# Minibinder design review: UDP-N-acetylmuramate--L-alanine ligase

A helical tyrosine, set among aliphatic and positively charged side chains, marks this site on UDP-N-acetylmuramate--L-alanine ligase from Bacteroidota.

Target sequence: MDVNTLKSVYFIGAGGIGMSALVRYFLSKGKKVGGYDRTPSELTEKLIEEGAAIHYEESTELITDAFRDPATTLVVYTPAVPDTHKEFTYFRENGFEIHKRSQVLGMLTHAGKGLCVAGTHGKTTTSP

Starting minibinder, 76 residues: SEESSDEEADLRLLMRFIGKELVLAAKKAAEEAGEEEMSEEELKAFYREKAKKYFDDPSLTERALEIVMEVAEEMQ

Computed backbone of the complex, before any changes:
């Protein structure tokens, strides 16, 4: 997956210091950011004020159109969320790239080395 | 707990990633201002102000600053 072609990043488990800093990073890069978290918190409410589309109900109906294109959407999850979570199941069954935050951090730290991602997307026609 | 340990490791990795971005930003800022390099004190102030945008807790900002200074030395 190519980080530079991402338009949207969706967080399943958006709370916590590490995830919130990553949310803020992607917002600063002009990406659309949304997600789910189980429990409202002061931190997640701040992220919403900063422009993240975070909701607290486990429902695939709450996933807006910005996060429904697997070619441009990266899904980030925390292992604390069960893999039977309805939104996780939706993204998995619809061919989205789903990564742990540590994997996403690894991808970001290597982005300057050639932008070669072992990606599964490729619907867009681009120069090599 | 194991999740607490994983979150701490991710936090350090994220701080290193942000640090790399901040080192590059400082270099660009110096070039745009017509300066060849910032003093150490100027760099610390620059990094601290930028890191505050990611972390609400001042203790986390200071941890991030320490890591940014490590990253800056590695990137020289």
């Amino acid at each position: 997956m190519d980080v530079n072609t991402l338009k949207s990043v969706y967080f399943i488990g958006a709370g916590g210091i590490g995830m919130s800093a990553l949310v803020r990073y992607f917002l600063s890069k002009g990406k659309k950011v949304g997600g789910y978290d189980r429990t409202p918190s002061e931190l997640t409410e701040k992220l919403i004020e900063e422009g993240a589309a975070i909701h607290y109900e486990e429902s695939t109906e709450l996933i807006t159109d910005a996060f429904r294109d697997p070619a441009t959407t990266l899904v980030v999850y925390t292992p604390a969320v069960p893999d039977t979570h309805k939104e996780f199941t939706y993204f998995r069954e619809n061919g989205f790239e789903i990564h742990k935050r540590s994997q996403v951090l690894g991808m970001l730290t290597h982005a300057g080395k050639g932008l070669c991602v072992a990606g599964t997307h490729g619907k867009t026609t681009t120069s090599p | 707990s194991e999740e607490s340990s994983d979150e701490e490791a991710d936090l350090r990795l994220l701080m290193r990633f942000i640090g790399k971005e901040l080192v590059l930003a400082a270099k660009k800022a110096a070039e745009e201002a017509g300066e060849e390099e910032m003093s150490e004190e100027e760099l610390k102030a620059f990094y601290r102000e930028k890191a505050k945008k990611y972390f609400d807790d001042p203790s986390l900002t200071e941890r991030a600053l320490e890591i940014v200074m490590e990253v800056a030395e590695e990137m020289q």

All structures and outcomes here are computed from models of the binding interface, not measured. Each variant is built on and compared with the reference, the best design so far.

## The binder's body and the face toward target Tyr25

M38I+F46W changes a loop residue and a helix 2 residue of the binder, neither in steady contact with the target. Predicted binding is essentially unchanged. Neither replacement engages the target, which probably explains the indifference.

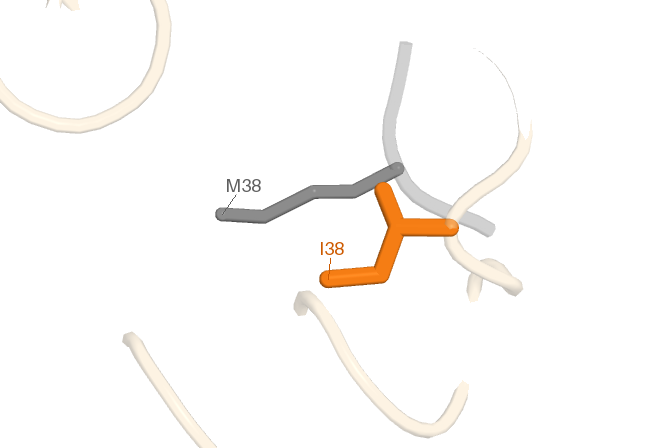
M38I, with the old side chain gray and the new one orange; target residues, blue elsewhere, are too distant to draw. Here and below, any dashes link polar atoms that lie close in one sampled model; a bond that most other predictions lack is treated as absent in the text.

F17D replaces a helix 1 ring that rests against target Tyr25 and Leu108. The modelled interaction gets weaker. The variant cannot be placed reliably, plausibly because a short, charged side chain suits this hydrophobic patch poorly.

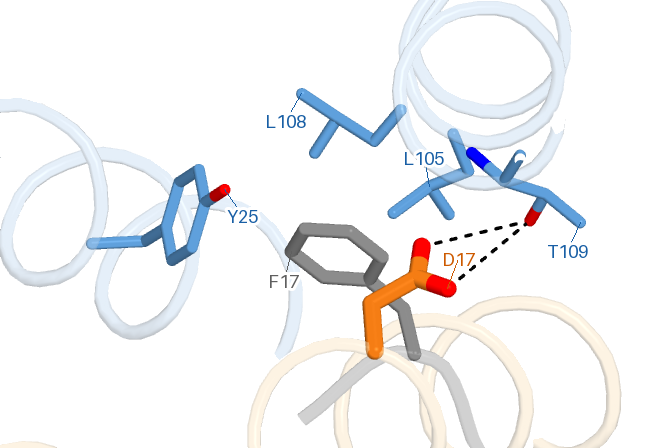
F17D with target Tyr25, Leu105, Leu108 and Thr109.

F17Y adds a hydroxyl to the same ring beside target Tyr25 and Leu108. The variant performs about like the reference in silico. Binder Tyr17 keeps both contacts and reaches target Thr109, and both it and binder Glu21 hydrogen-bond to Tyr25. The cost of desolvating the hydroxyl may offset these gains.

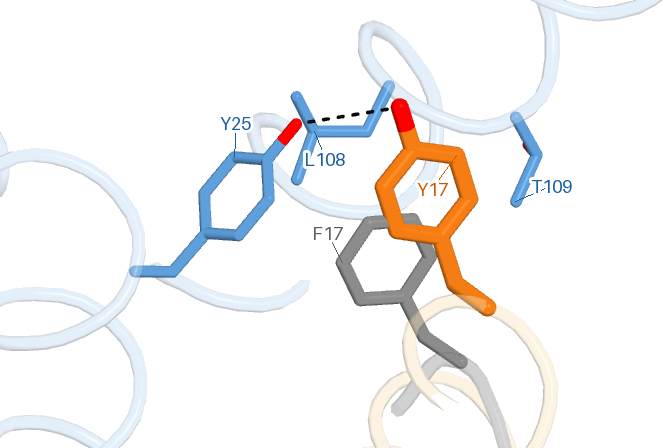
F17Y with target Tyr25, Leu108 and Thr109.

## Around target Ile17, Ala21 and Arg24

F55E+L60Y alters binder Phe55, a loop residue touching target Ile17 and Ala21, and binder Leu60, which meets Ile17 from helix 3. This is a far poorer predicted binder. Its pose is uncertain. Placing a charge against a nonpolar surface could be responsible, as could crowding by tyrosine, but the swaps cannot be separated.

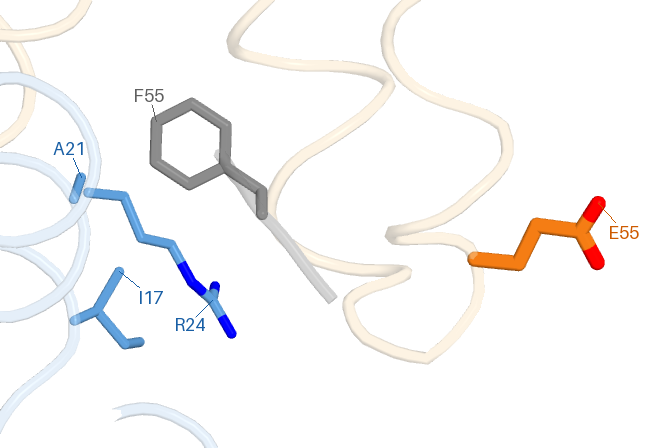
F55E, laid onto the reference pose, with target Ile17, Ala21 and Arg24.

D56A removes a loop carboxylate that forms salt bridges with target Arg24 and Lys46. Predicted binding holds about level. The alanine only grazes Arg24, and binder Tyr54 loses its backbone hydrogen bond to that residue, while binder Glu7 gains contact with target Arg101. The bridges seem to add little net benefit, as is common where water competes.

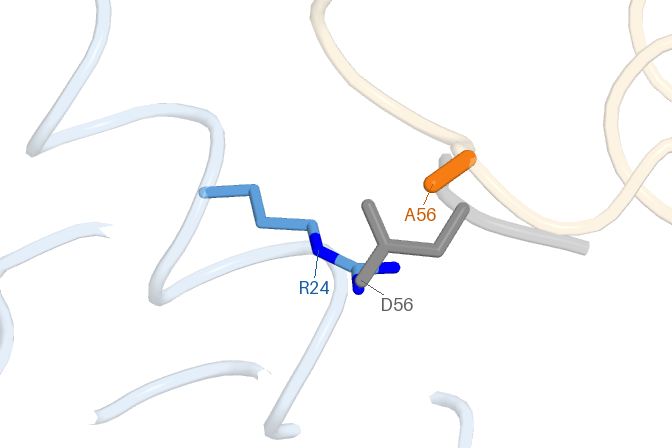
D56A with target Arg24.

L14M changes a helix 1 leucine lying against target Ala21 and Leu105. The modelled interaction is about as strong as before. Methionine retains both partners and adds target Leu22, and binder Tyr54 now meets Ala21. Its greater flexibility may cancel the value of its reach.

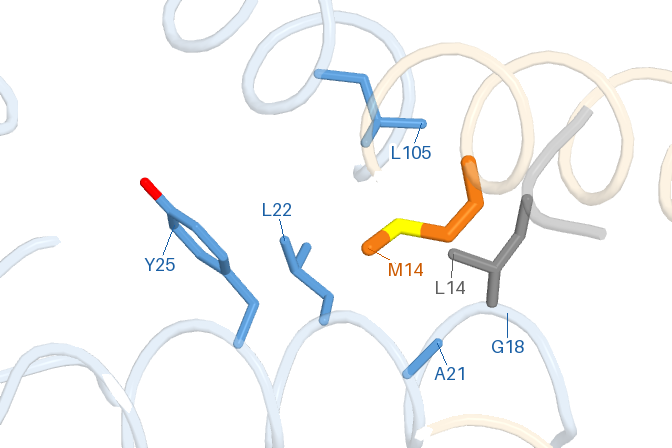
L14M with target Gly18, Ala21, Leu22, Tyr25 and Leu105.

L11K puts lysine where binder Leu11 covers target Ile17. Predicted binding is reduced. No dependable pose emerges, but an isoleucine offers nothing to compensate a charge, which is a likely cause.

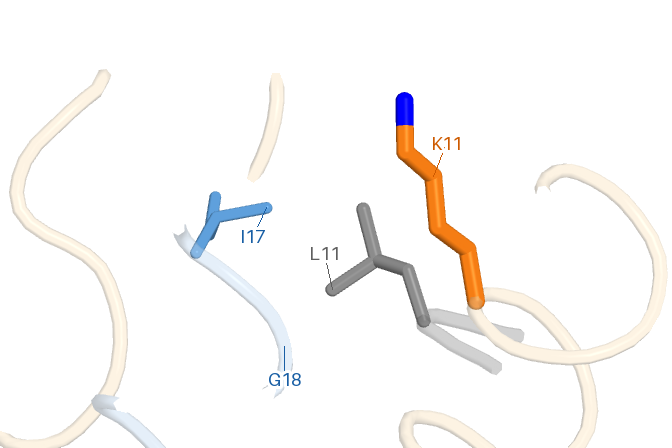
L11K with target Ile17 and Gly18.

L11H tries histidine at the same contact with target Ile17. It underperforms in silico, and its placement is also uncertain. Together, the lysine and histidine results suggest that this position needs a nonpolar side chain.

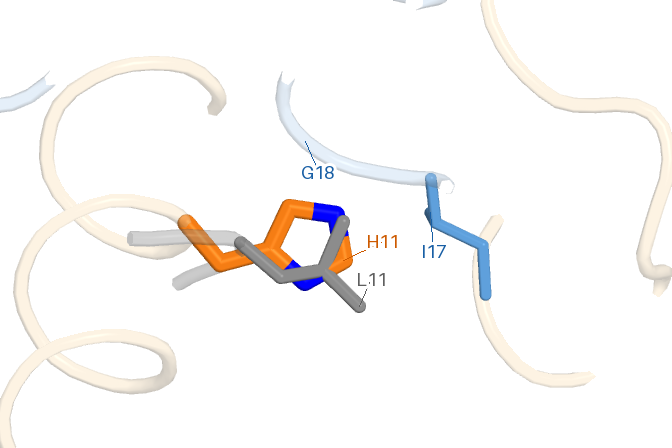
L11H with target Ile17 and Gly18.

## The target helix from Arg101 to Thr109, and the periphery

F17L exchanges the binder ring touching target Tyr25 and Leu108 for a branched aliphatic group. The modelled interaction gets stronger, and this variant becomes the reference. Leucine has the same partners, so the contacts alone do not explain the gain. A compact hydrophobe may fit more comfortably than either aromatic ring while avoiding aspartate's charge.

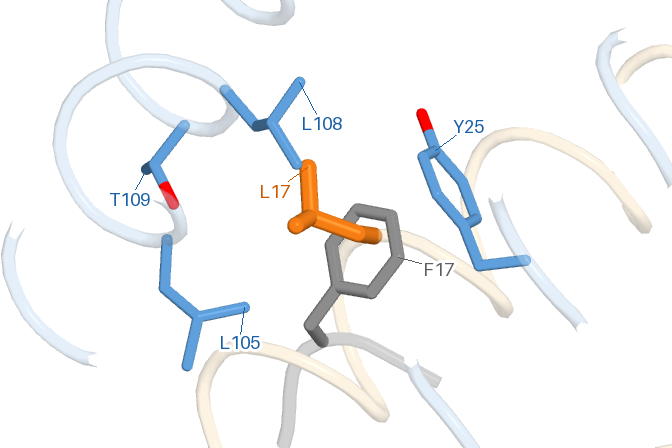
F17L with target Tyr25, Leu105, Leu108 and Thr109.

D57E, made with Leu17 in place, lengthens a binder loop residue that has no lasting target contact. Predicted binding stays much the same. Glutamate preserves the charge and likewise finds no partner.

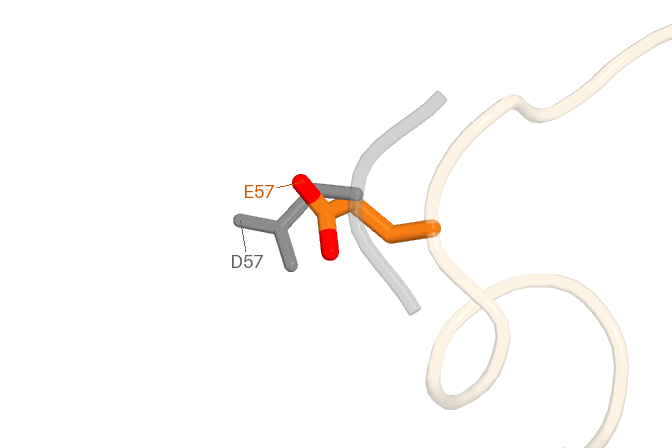
D57E, with no target residue near enough to draw.

D10L replaces a helix 1 aspartate that contacts target Arg101, Ser102 and Leu105 and forms a salt bridge with the arginine. The result is a poorer predicted binder. Leucine still meets Arg101 and Ser102 but loses the bridge and the Leu105 contact. Binder Glu7 now pairs with Arg101, and binder Glu21 hydrogen-bonds to target Tyr25, yet these apparently cannot substitute for the aspartate.

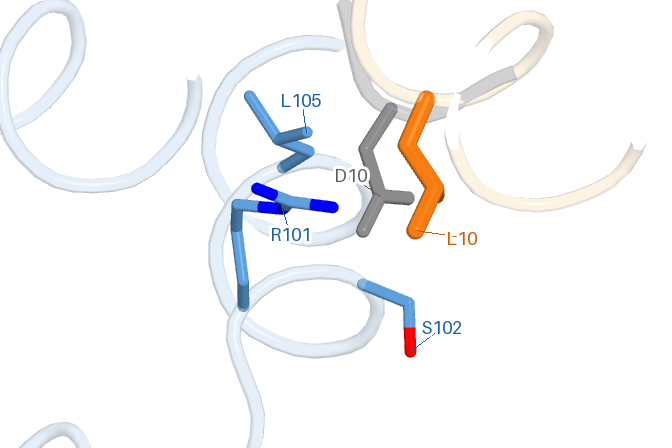
D10L with target Arg101, Ser102 and Leu105.

E7Q neutralizes binder Glu7, which only brushes target Arg101 in the current reference. There is no appreciable change in predicted binding. Glutamine makes the same marginal contact, suggesting that the charge matters little here.

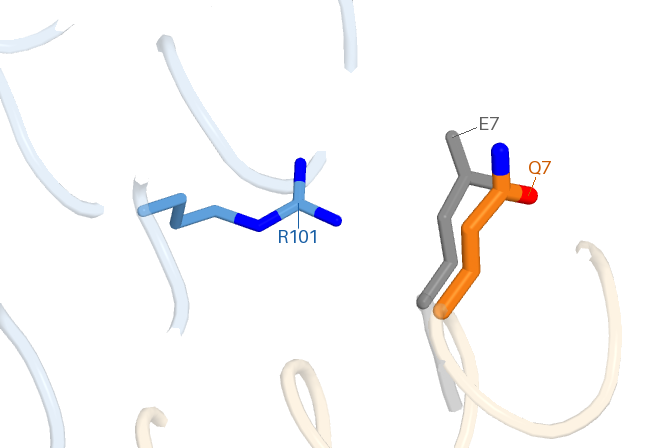
E7Q with target Arg101.

L13V shortens a helix 1 side chain that leans on target Leu105. The variant outperforms the reference in silico and replaces it, carrying F17L+L13V forward. Valine maintains the contact, while binder Leu14 gains one with target Tyr25. The smaller residue may let the helix settle more snugly.

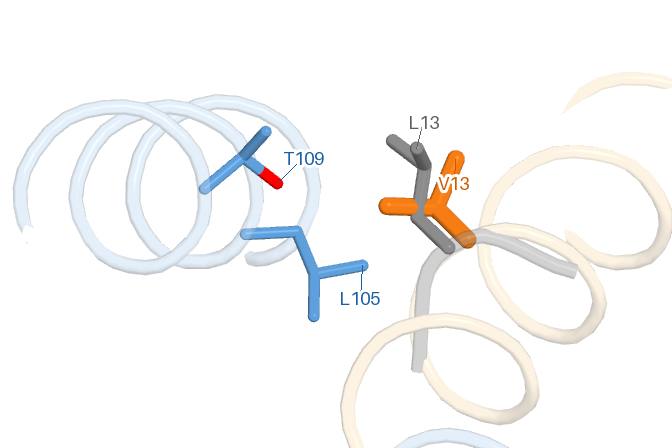
L13V with target Leu105 and Thr109.

## The end of binder helix 2 and target Arg24

D56P places proline at the loop position that bridges to target Arg24 and Lys46. The modelled interaction stays roughly even. Proline lies against Arg24 without either bridge. Binder Leu17 gains contact with target Tyr25 as binder Leu14 loses it, and binder Tyr54 gives up its backbone hydrogen bond to Arg24 while settling against target Ser28. These changes may balance out, and the reference stands.

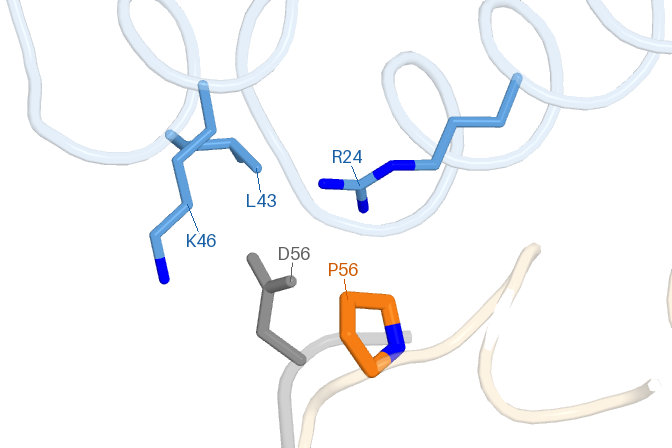
D56P with target Arg24, Leu43 and Lys46.

Y54L+D56P combines that replacement of the bridging aspartate with a swap at binder Tyr54, which touches target Arg24 and Tyr25, hydrogen-bonds to Ser28, and bonds to Arg24 through its backbone. Predicted binding is improved, and both swaps enter the reference. Both new side chains rest against Arg24. Binder Glu7 gains contacts with target Gly18 and Arg101, including a hydrogen bond to the Gly18 backbone, while binder Leu60 leaves target Ile17. Since proline alone is neutral, the gain probably comes from leucine or from the pairing, perhaps through a shift in how the binder sits.

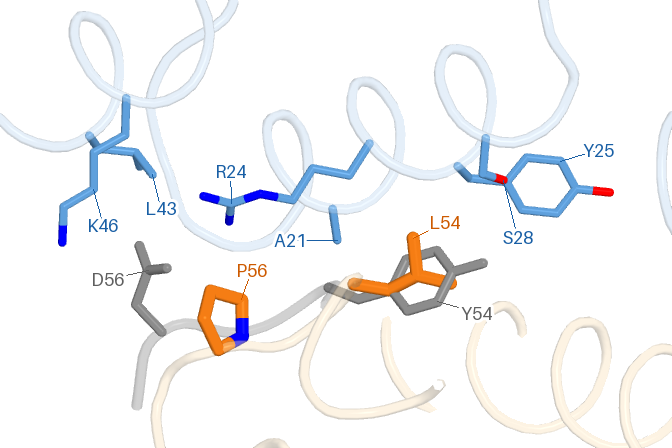
Y54L+D56P with target Ala21, Arg24, Tyr25, Ser28, Leu43 and Lys46.

L54M changes the new binder leucine, whose partner is target Arg24. The variant is a comparable predicted binder and is not kept. Methionine also reaches target Tyr25, as tyrosine does, so that contact appears dispensable at this position.

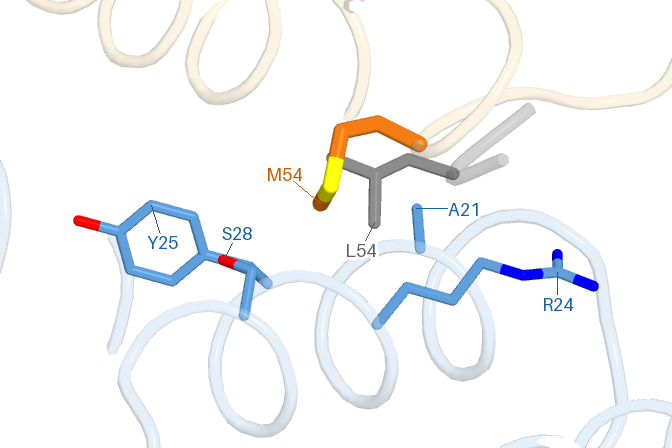
L54M with target Ala21, Arg24, Tyr25 and Ser28.

## The whole interface

The best design carries L13V+F17L+Y54L+D56P. It is a far better predicted binder than the start, with a confidently modelled interface.

Final sequence: SEESSDEEADLRVLMRLIGKELVLAAKKAAEEAGEEEMSEEELKAFYREKAKKLFPDPSLTERALEIVMEVAEEMQ

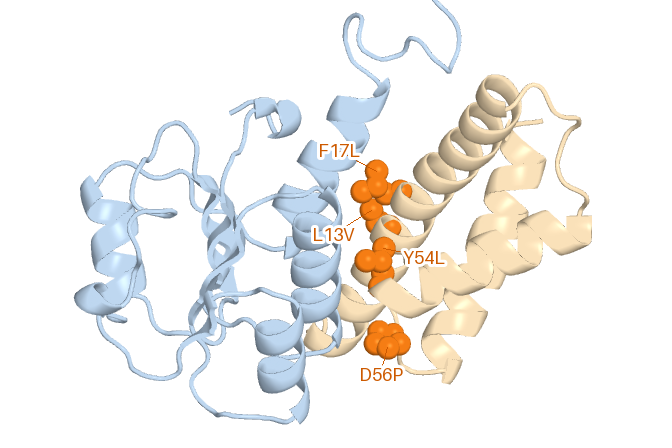
The final complex, with the target pale blue, the binder pale orange and side chains that differ from the start as orange spheres.

The predictions favor an aliphatic face on binder helix 1: Leu11 against target Ile17, leucine or methionine at 14 against target Ala21, Leu22 and Leu105, and Leu17 against target Tyr25 and Leu108, with valine preferred to leucine at 13. Binder Ile18 and Glu21 also contact Tyr25, though neither is varied. Salt bridges flank this face, from binder Asp10 to target Arg101 and from binder Glu21 to target Lys29.

Beside target Arg24, the models prefer leucine or methionine at binder position 54, tested only with Pro56, and do not require a salt bridge. Binder Phe55, against target Ala21, is prudent to keep, although the evidence comes from a double swap.

The changes to avoid, by these predictions, are lysine or histidine at 11, aspartate at 17, leucine in place of Asp10, and F55E+L60Y. Extra contacts alone often leave predicted binding unchanged, so the fit of the nonpolar side chains appears to matter more than their reach.